# Tuning an antibody Fv against a thioesterase domain-containing protein

Target, a thioesterase domain-containing protein (possibly a single domain of it): MSEPLSEPGPLNQVAQDLGISRTSWGGGKASYALTVTKSHCNKGGVAFGGIHTVLLDMALGGSLVSTLTKSQWCATTSLTTSFISPAYVDETITAYGEVVKRGRNVAHLKGEIRTESGRVVATATGTWAIWEHKPASMG

Starting Fv: VH: QVQLLQSGAELVRPGSSVKISCKASGYTFTDRQFHWVKQRPGQGLEWIGQIDTGRGTTHYNGNFRDKATLTADKSSSTAYMHLSSLTSEDSAVYFCARGKNNSPDLRYWGQGTLVTVSA VL: DIQMTQSPASLSVSVGETVTITCRASENLFGVLIWYQQKQGKSPQLLVYAATNLKDGVPSRFSGSGSGTQYSLKINSLQSEDFGSYYCQHFVGLKGTFGAGTKLEIK

Folding the sequences together gives this model.
């Protein structure tokens, strides 16, 4: 019915403010990266856990969006993150998201954050609602 | 139309330096990143690095960290690449390129700038 | 750094044949893989992004596939305009690396 998306939309303002870059998008997968700076860090000098959660929300959500048509919308309904190891200033971390299963109205997604060396920083699972029309509040 | 317009060909001596520019023009871009790519005659493509024109952050191929310096002028949407301590190995065509919506898939390419290092 | 091995380095083929070009990475690329075509004397042109998605306007005889460390570009029923060089690229960690390229020549 509606045309499939052939390319991602613009990065949202939160991503731009944090210095997040898209590194892959399409086919039920997406990835996003940033290089950790002091402004991303908690008082202990490592990347704040919220930074990982933003990256994972984008990677999981982006993976689902890459399977949607132009008329479909989705929103996060759950996101569970496990923080495995810290990320340090000057490390580049990448969140990888993928669709595990897409039903008619709910998708199940998974993801992880890794450093360039392959060290796992965080993992996540999540669910997203899907519907056929943009919410009125979006327009 | 969206265009990346690079500065003209350079003929330079060994040991000198050169600065190449890349200006984005045409329709509105949302991208801030410029990528630079080297291609020696008859050879493949070599990624040099990227710069975010808004934040000034850079990422380099390690092979170019001591060779190339990337800068940008965000107000004019222009990126610059400075190549130092030139040798014959630096003779190449240098491309700038950009993705769409901050995507790394490089959809827009400049015309290339030929740099010839000759005694 | 992630190493990319692209093969074959060159290939002589006739119009109408089917061609497969491969890229192997030293580490998982997680689908962060791009394919470009470059005609002699021209700038590269995007063909495939995110390993499998064809750029709008690219003929359907091109397809990308793969996951993990192994990726392929396939050209079905080769046409005369398909001769040139082909490159894979990744952007894992906000750093790019190109494969060495494949030169596709008329037999």
């Amino acid at each position: 019915m509606s045309e499939p998306l052939s390319e991602p939309g613009p990065l949202n303002q939160v991503a731009q403010d944090l210095g997040i870059s898209r590194t892959s998008w399409g086919g039920g997968k997406a990835s996003y990266a940033l290089t950790v700076t002091k402004s991303h860090c908690n008082k202990g000098g490592v990347a704040f856990g919220g930074i990982h959660t933003v990256l994972l929300d984008m990677a999981l959500g982006g993976s689902l969006v890459s399977t949607l048509t132009k008329s479909q919308w989705c929103a996060t309904t759950s996101l569970t993150t496990s923080f495995i190891s810290p990320a340090y200033v000057d490390e580049t971390i990448t969140a990888y998201g993928e669709v595990v299963k897409r039903g008619r109205n709910v998708a199940h997604l998974k993801g992880e954050i890794r450093t360039e060396s392959g060290r796992v920083v965080a993992t996540a699972t999540g669910t997203w609602a899907i519907w056929e029309h943009k919410p009125a509040s979006m327009g | 139309q969206v265009q990346l317009l690079q500065s003209g060909a350079e003929l330079v001596r060994p040991g000198s330096s050169v600065k190449i520019s890349c200006k984005a023009s045409g329709y509105t871009f949302t991208d801030r990143q410029f990528h630079w790519v080297k291609q020696r005659p008859g050879q493949g493509l070599e990624w040099i690095g990227q710069i975010d024109t808004g934040r000034g952050t850079t990422h380099y191929n390690g092979n170019f960290r001591d060779k190339a310096t990337l800068t940008a002028d965000k107000s004019s949407s222009t990126a610059y690449m400075h190549l130092s301590s030139l040798t014959s190995e630096d003779s190449a065509v240098y491309f700038c390129a950009r993705g769409k919506n901050n995507s790394p898939d490089l959809r827009y390419w400049g015309q290339g700038t030929l740099v010839t290092v000759s005694a | 750094d992630i190493q990319m091995t692209q093969s074959p380095a060159s290939l002589s083929v006739s119009v109408g044949e089917t061609v497969t070009i491969t890229c192997r990475a030293s580490e998982n690329l997680f689908g962060v893989l791009i394919w470009y075509q470059q005609k002699q004397g021209k700038s590269p042109q995007l063909l495939v992004y995110a390993a499998t998605n064809l750029k709008d306007g690219v003929p359907s005889r091109f397809s990308g596939s793969g996951s993990g460390t192994q990726y392929s570009l396939k050209i079905n029923s080769l046409q005369s305009e398909d001769f040139g060089s082909y490159y894979c690229q990744h952007f894992v960690g906000l750093k790019g690396t190109f494969g060495a390229g494949t030169k596709l020549e008329i037999k």

The site centers on the target's strand Ser21 to Gly26 and on further strand residues such as Ala33, Thr92 and Tyr96. It also includes the Ser6 to Leu11 loop and helical Gln16 to Leu18. Every structure and outcome here is a computed prediction, untested at the bench.

Antibody residues are marked VH or VL and numbered sequentially along each chain; all others belong to the target. Each design is built from and compared with the reference, the best design so far.

## CDR-L3 and the target's strands

Q: VH Ser103 hydrogen-bonds to Arg22, VH Arg107 forms a salt bridge with Glu7, and VL Leu94 rests on Ala33, Leu34 and Thr92. How does VH S103N/R107K with VL L94F rate as a change to binding?

A: Harmful, the prediction says, so the starting Fv remains the reference. VH Asn103 trades the hydrogen bond for contact with Pro8, and VH Lys107 only grazes Glu7. VL Phe94 spreads onto Ser21 and Thr23, while VL Asn53 leaves Gly26. Lost polar contacts or the bulkier ring could be responsible.

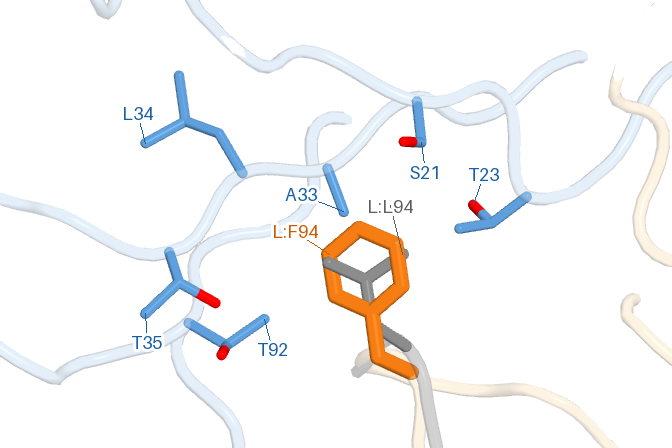
VL L94F beside Ser21, Thr23, Ala33, Leu34, Thr35 and Thr92, with the old side chain gray, the new one orange and target residues blue. Here and below, any dashes link polar atoms that lie close in one sampled model; some don't hold up in repeat predictions, and the text doesn't count them.

Q: Would VL L94K alone, replacing that leucine on Ala33, Leu34 and Thr92, improve on the reference?

A: No, it is a large predicted setback, and the Fv can no longer be placed reliably. Lysine probably brings a charge to a patch that suits a nonpolar side chain.

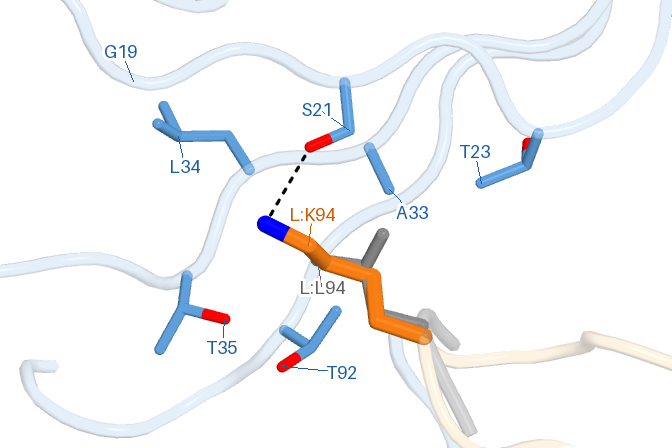
VL L94K with the target's Gly19, Ser21, Thr23, Ala33, Leu34, Thr35 and Thr92.

Q: VL Phe30 lies against Tyr96 and Arg114, VL Asp56 hydrogen-bonds to Ser6, and VL Leu94 covers the Ala33 patch. After VL F30K/D56F/L94N, how well does the Fv bind?

A: Probably far less well, and its modelled position is uncertain. Giving up two hydrophobic side chains is a plausible cause, although no single swap can be blamed.

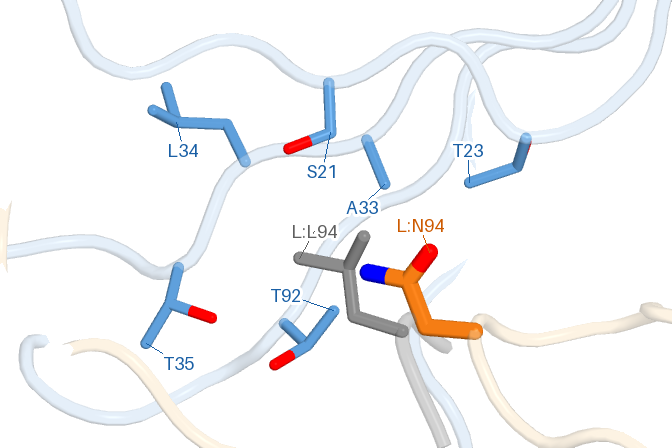
VL L94N with Ser21, Thr23, Ala33, Leu34, Thr35 and Thr92.

## CDR-H3 beside Glu7

Q: VH Lys100 lies along Glu7, and both it and VH Arg107 form salt bridges with that residue. How does VH K100Y/R107Y rate?

A: Beneficial, most likely, and this design becomes the reference. VH Tyr100 still leans on Glu7, while VH Tyr107 makes no lasting target contact. VH Pro104 gains contact with Arg22, and VH Ser103 loses its hydrogen bond there. The salt bridges seem dispensable, perhaps because exposed charge pairs gain little in water, but the contacts do not clearly explain the improvement.

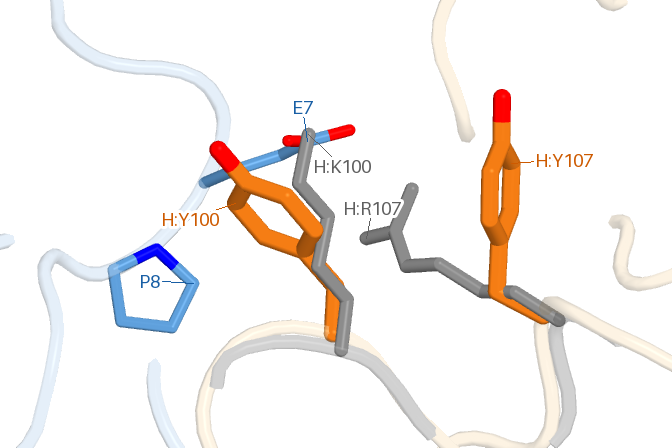
VH K100Y/R107Y with Glu7 and Pro8.

## Around the rim of the site

Q: VL Asp56 hydrogen-bonds to Ser6, and VL Gly93 skims Thr92, Thr94 and Glu116. Would VL D56N/G93R improve on the reference?

A: No, the prediction is a major setback, with no dependable placement on the target. Arginine may not fit where glycine sits, though the swap at VL 56 could also matter.

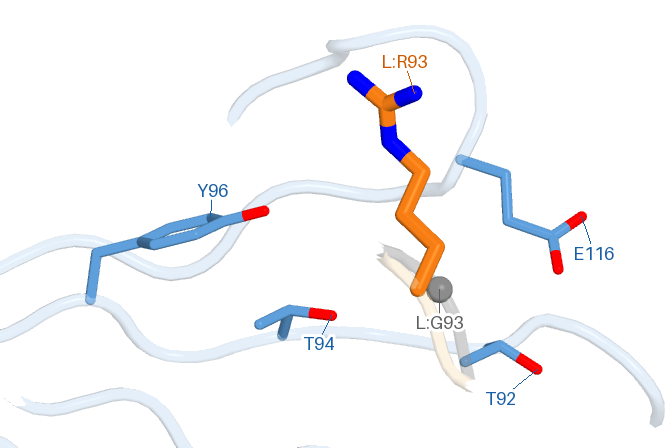
VL G93R with Thr92, Thr94, Tyr96 and Glu116.

Q: VH Thr30 has no consistent contact with the target. After VH T30S, how well does the Fv bind?

A: Probably less well than before. The serine also stays clear of the target, so the contacts leave this result unexplained.

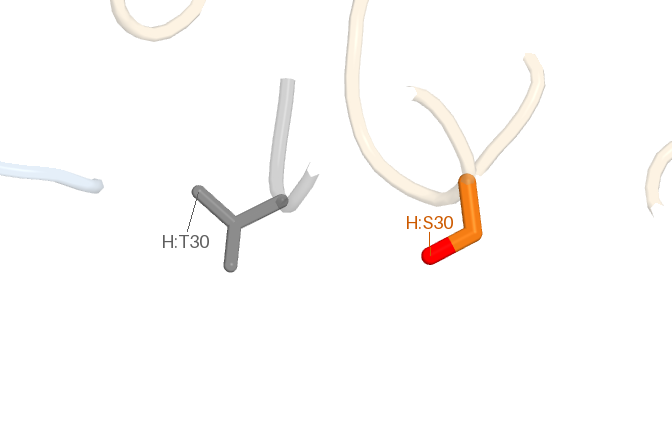
VH T30S, with the old binder laid onto the new pose and no target residue near enough to draw.

Q: VL Val32 sits against Ser24. How does VL V32I rate?

A: Neutral, most likely, so the valine stays. Isoleucine touches Thr23 as well as Ser24. VH Arg55 gains contact with Leu18 and hydrogen bonds to Thr37 and Ser39, while VL Asn53 loses its bond to the Gly27 backbone. There seems to be room for an extra carbon, but no reward for it.

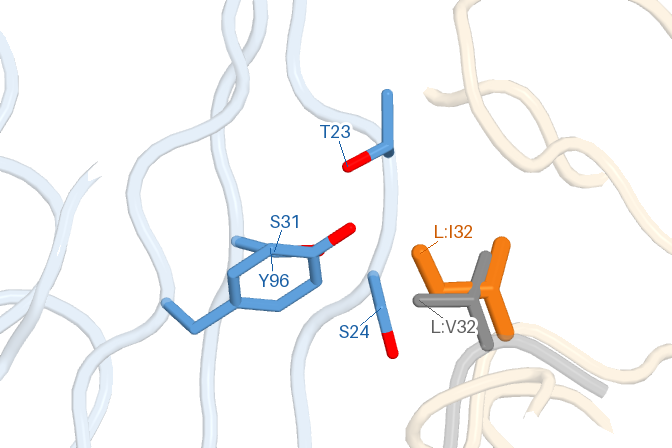
VL V32I with Thr23, Ser24, Ser31 and Tyr96.

Q: VL Asp56 bonds to Ser6, VL Gly93 brushes Thr92, Thr94 and Glu116, and VL Lys95 has no regular partner on the target. Would VL D56N/G93A/K95D improve on the reference?

A: No, it is predicted to be far worse and yields no trustworthy complex. Even alanine may crowd VL 93 or disfavor a backbone turn that glycine allows. However, both designs that replace this glycine also carry VL D56N, so the cause remains open.

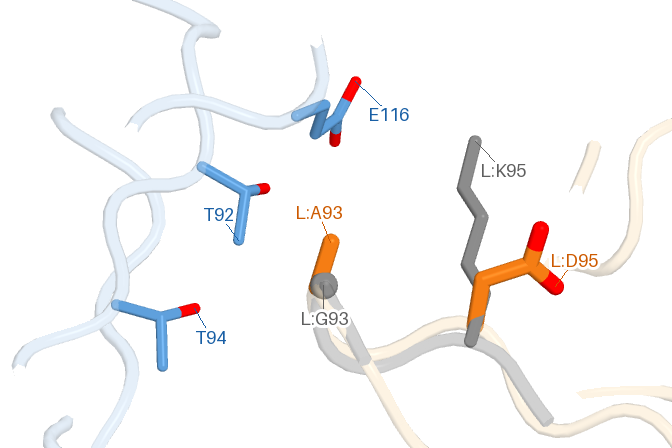
VL G93A/K95D with Thr92, Thr94 and Glu116.

Q: In the current reference, VL Leu94 rests on Ala33 and Thr92. After VL L94M, how well does the Fv bind?

A: Probably less well. Methionine keeps both contacts and reaches Ser21, and VH His59 gains a hydrogen bond to Thr92. Meanwhile, VH Pro104 leaves Arg22 and VL Asn53 loses its bond to Gly27. Being nonpolar is apparently not enough here; leucine's compact, branched shape may fit best.

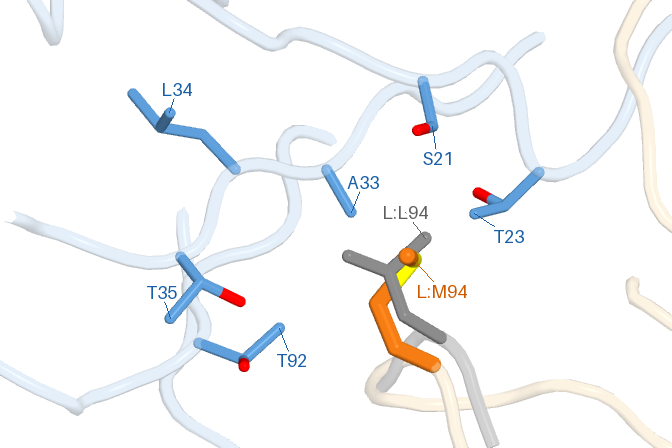
VL L94M with Ser21, Thr23, Ala33, Leu34, Thr35 and Thr92.

## The N-terminal loop and the Ser21 to Gly26 strand

Q: VH Asn101 hydrogen-bonds to the Pro8 backbone, lies over Gly9 and Pro10, and bonds to Arg22 through its own backbone. VL Tyr49, a framework residue, bonds to the Ser6 backbone and touches Trp25. How does VH N101D with VL Y49P rate?

A: Very harmful, most likely, with no convincing docked structure. Aspartate cannot donate a side-chain hydrogen bond and adds negative charge near Glu7. Proline removes the aromatic ring and may distort the framework. Either could explain the drop.

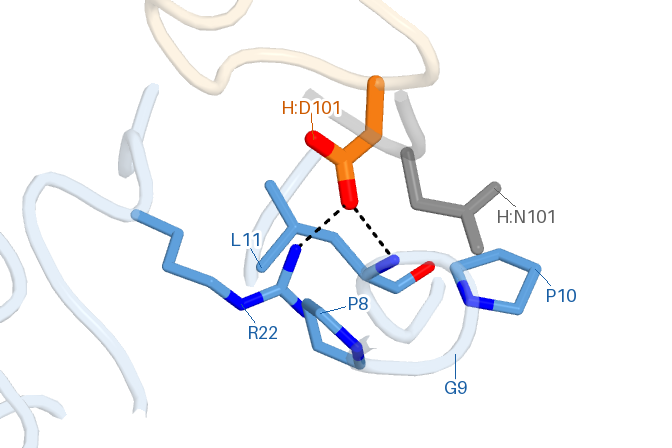
VH N101D with Pro8, Gly9, Pro10, Leu11 and Arg22.

Q: VL Asn53 lies on Gly26 and hydrogen-bonds to the Gly27 backbone. Would VL N53V improve on the reference?

A: Yes, it is a predicted improvement and becomes the new reference. Valine keeps the Gly26 contact without the hydrogen bond. Glycine leaves its backbone exposed, and a small nonpolar group may cover that surface at less cost than an amide that must shed water.

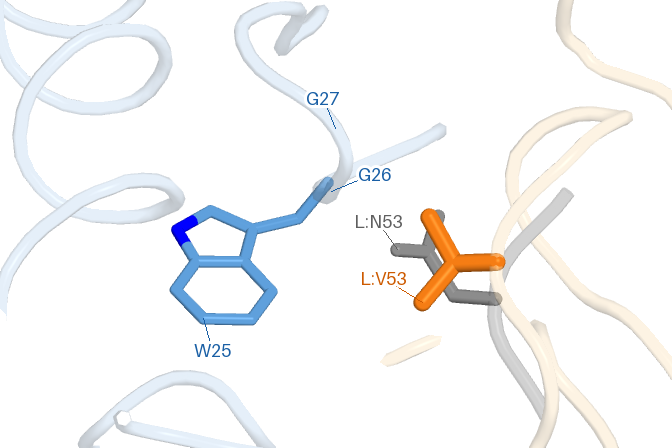
VL N53V with Trp25, Gly26 and Gly27.

Q: VH Thr30 stays off the target, VH Pro104 sits on Thr23, and VL Val92 just reaches Tyr96. After VH T30S/P104L with VL V92R, how well does the Fv bind?

A: Probably better than before, and all three swaps enter the reference. VH Leu104 lies against Ser21 and forms a backbone-to-backbone hydrogen bond with Arg22, plausibly using the amide hydrogen that proline lacks. VL Arg92 meets Glu116, a suitable neighbor for a positive charge, and VH Ser30 grazes Gln16. VH Tyr100 loses contact with Glu7, and VL Tyr49 with Trp25.

Since VH T30S alone was unfavorable earlier, the other two swaps are likelier sources of the gain, but neither is isolated.

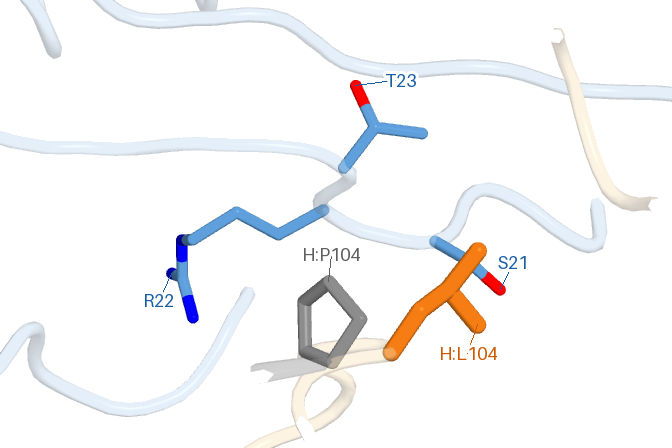
VH P104L with Ser21, Arg22 and Thr23.

Q: VH Asn101 still bonds to the Pro8 backbone, covers Gly9 and Pro10, and makes its backbone bond to Arg22. How does VH N101Y rate?

A: Neutral, most likely, so the asparagine stays. Tyrosine loses the Pro8 bond but keeps the rest, and its broad ring may compensate. That bond seems optional, so its loss alone is unlikely to explain the earlier design containing VH N101D.

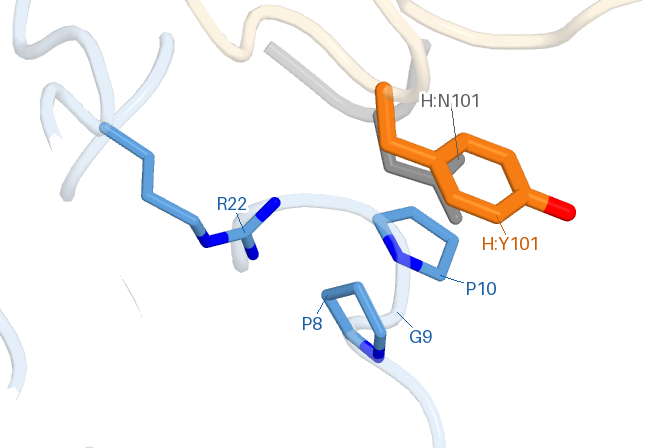
VH N101Y with Pro8, Gly9, Pro10 and Arg22.

Q: VH Phe29 makes no persistent target contact, and VH Gln33 hydrogen-bonds to Ser21. Would VH F29S/Q33E improve on the reference?

A: No, the prediction is a lateral change, and neither swap is kept. VH Ser29 stays off the target, and VH Glu33 preserves the Ser21 bond, presumably because either side chain can accept it.

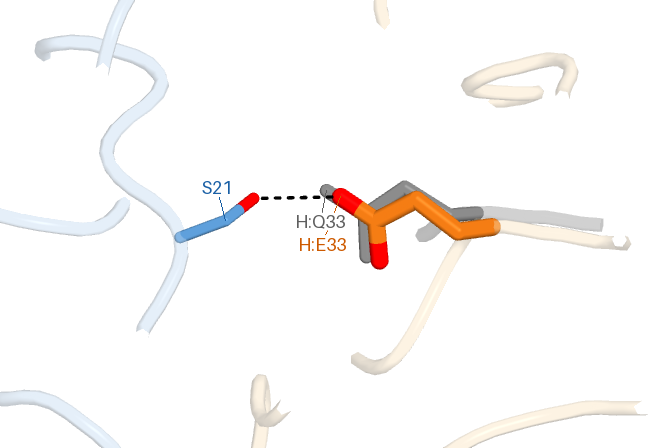
VH F29S/Q33E, showing position 33 with the target's Ser21.

## The whole interface

The best design carries VH T30S/K100Y/P104L/R107Y and VL N53V/V92R. It is predicted to bind far better than the starting Fv, with a confidently modelled interface.

Final Fv: VH: QVQLLQSGAELVRPGSSVKISCKASGYTFSDRQFHWVKQRPGQGLEWIGQIDTGRGTTHYNGNFRDKATLTADKSSSTAYMHLSSLTSEDSAVYFCARGYNNSLDLYYWGQGTLVTVSA VL: DIQMTQSPASLSVSVGETVTITCRASENLFGVLIWYQQKQGKSPQLLVYAATVLKDGVPSRFSGSGSGTQYSLKINSLQSEDFGSYYCQHFRGLKGTFGAGTKLEIK

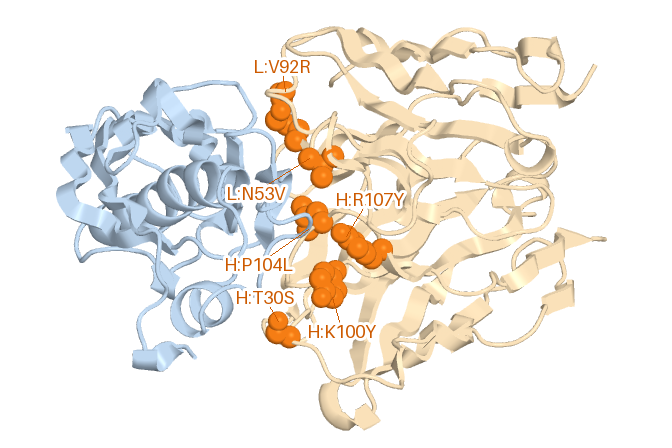
The final complex, with the target pale blue, the binder pale orange and side chains that differ from the start as orange spheres.

The predictions favor a CDR-H3 that follows the target's backbone. VH 101 covers Gly9 and Pro10, with asparagine or tyrosine serving about equally. VH Asn102 touches Leu11, and VH 101 to 104 all hydrogen-bond to Arg22, mostly through their backbones. The best design has leucine at VH 104, a hydrogen-bonding side chain at VH 33 for Ser21, and tyrosines in place of the positive charges at VH 100 and 107. VH Arg55 and His59 add hydrogen bonds to the Asp17 backbone and Thr35.

On the VL side, the predictions favor modest nonpolar side chains against the strands: leucine at 94 on Ala33 and Thr92, valine at 53 on Gly26, and valine or isoleucine at 32 on Thr23 and Ser24. The best design also places VL Arg92 by Glu116 and retains VL Phe30 on Tyr96 and Arg114, and VL Tyr49 by Ser6 and Pro8.

The clearest things to avoid are lysine and, less severely, methionine at VL 94. Replacing VL Phe30, Tyr49, Asp56 or Gly93, or putting aspartate at VH 101, also looks risky. That evidence comes only from combined swaps, however, and VL Asp56 ends up near the like-charged Glu7, so it may not be ideal.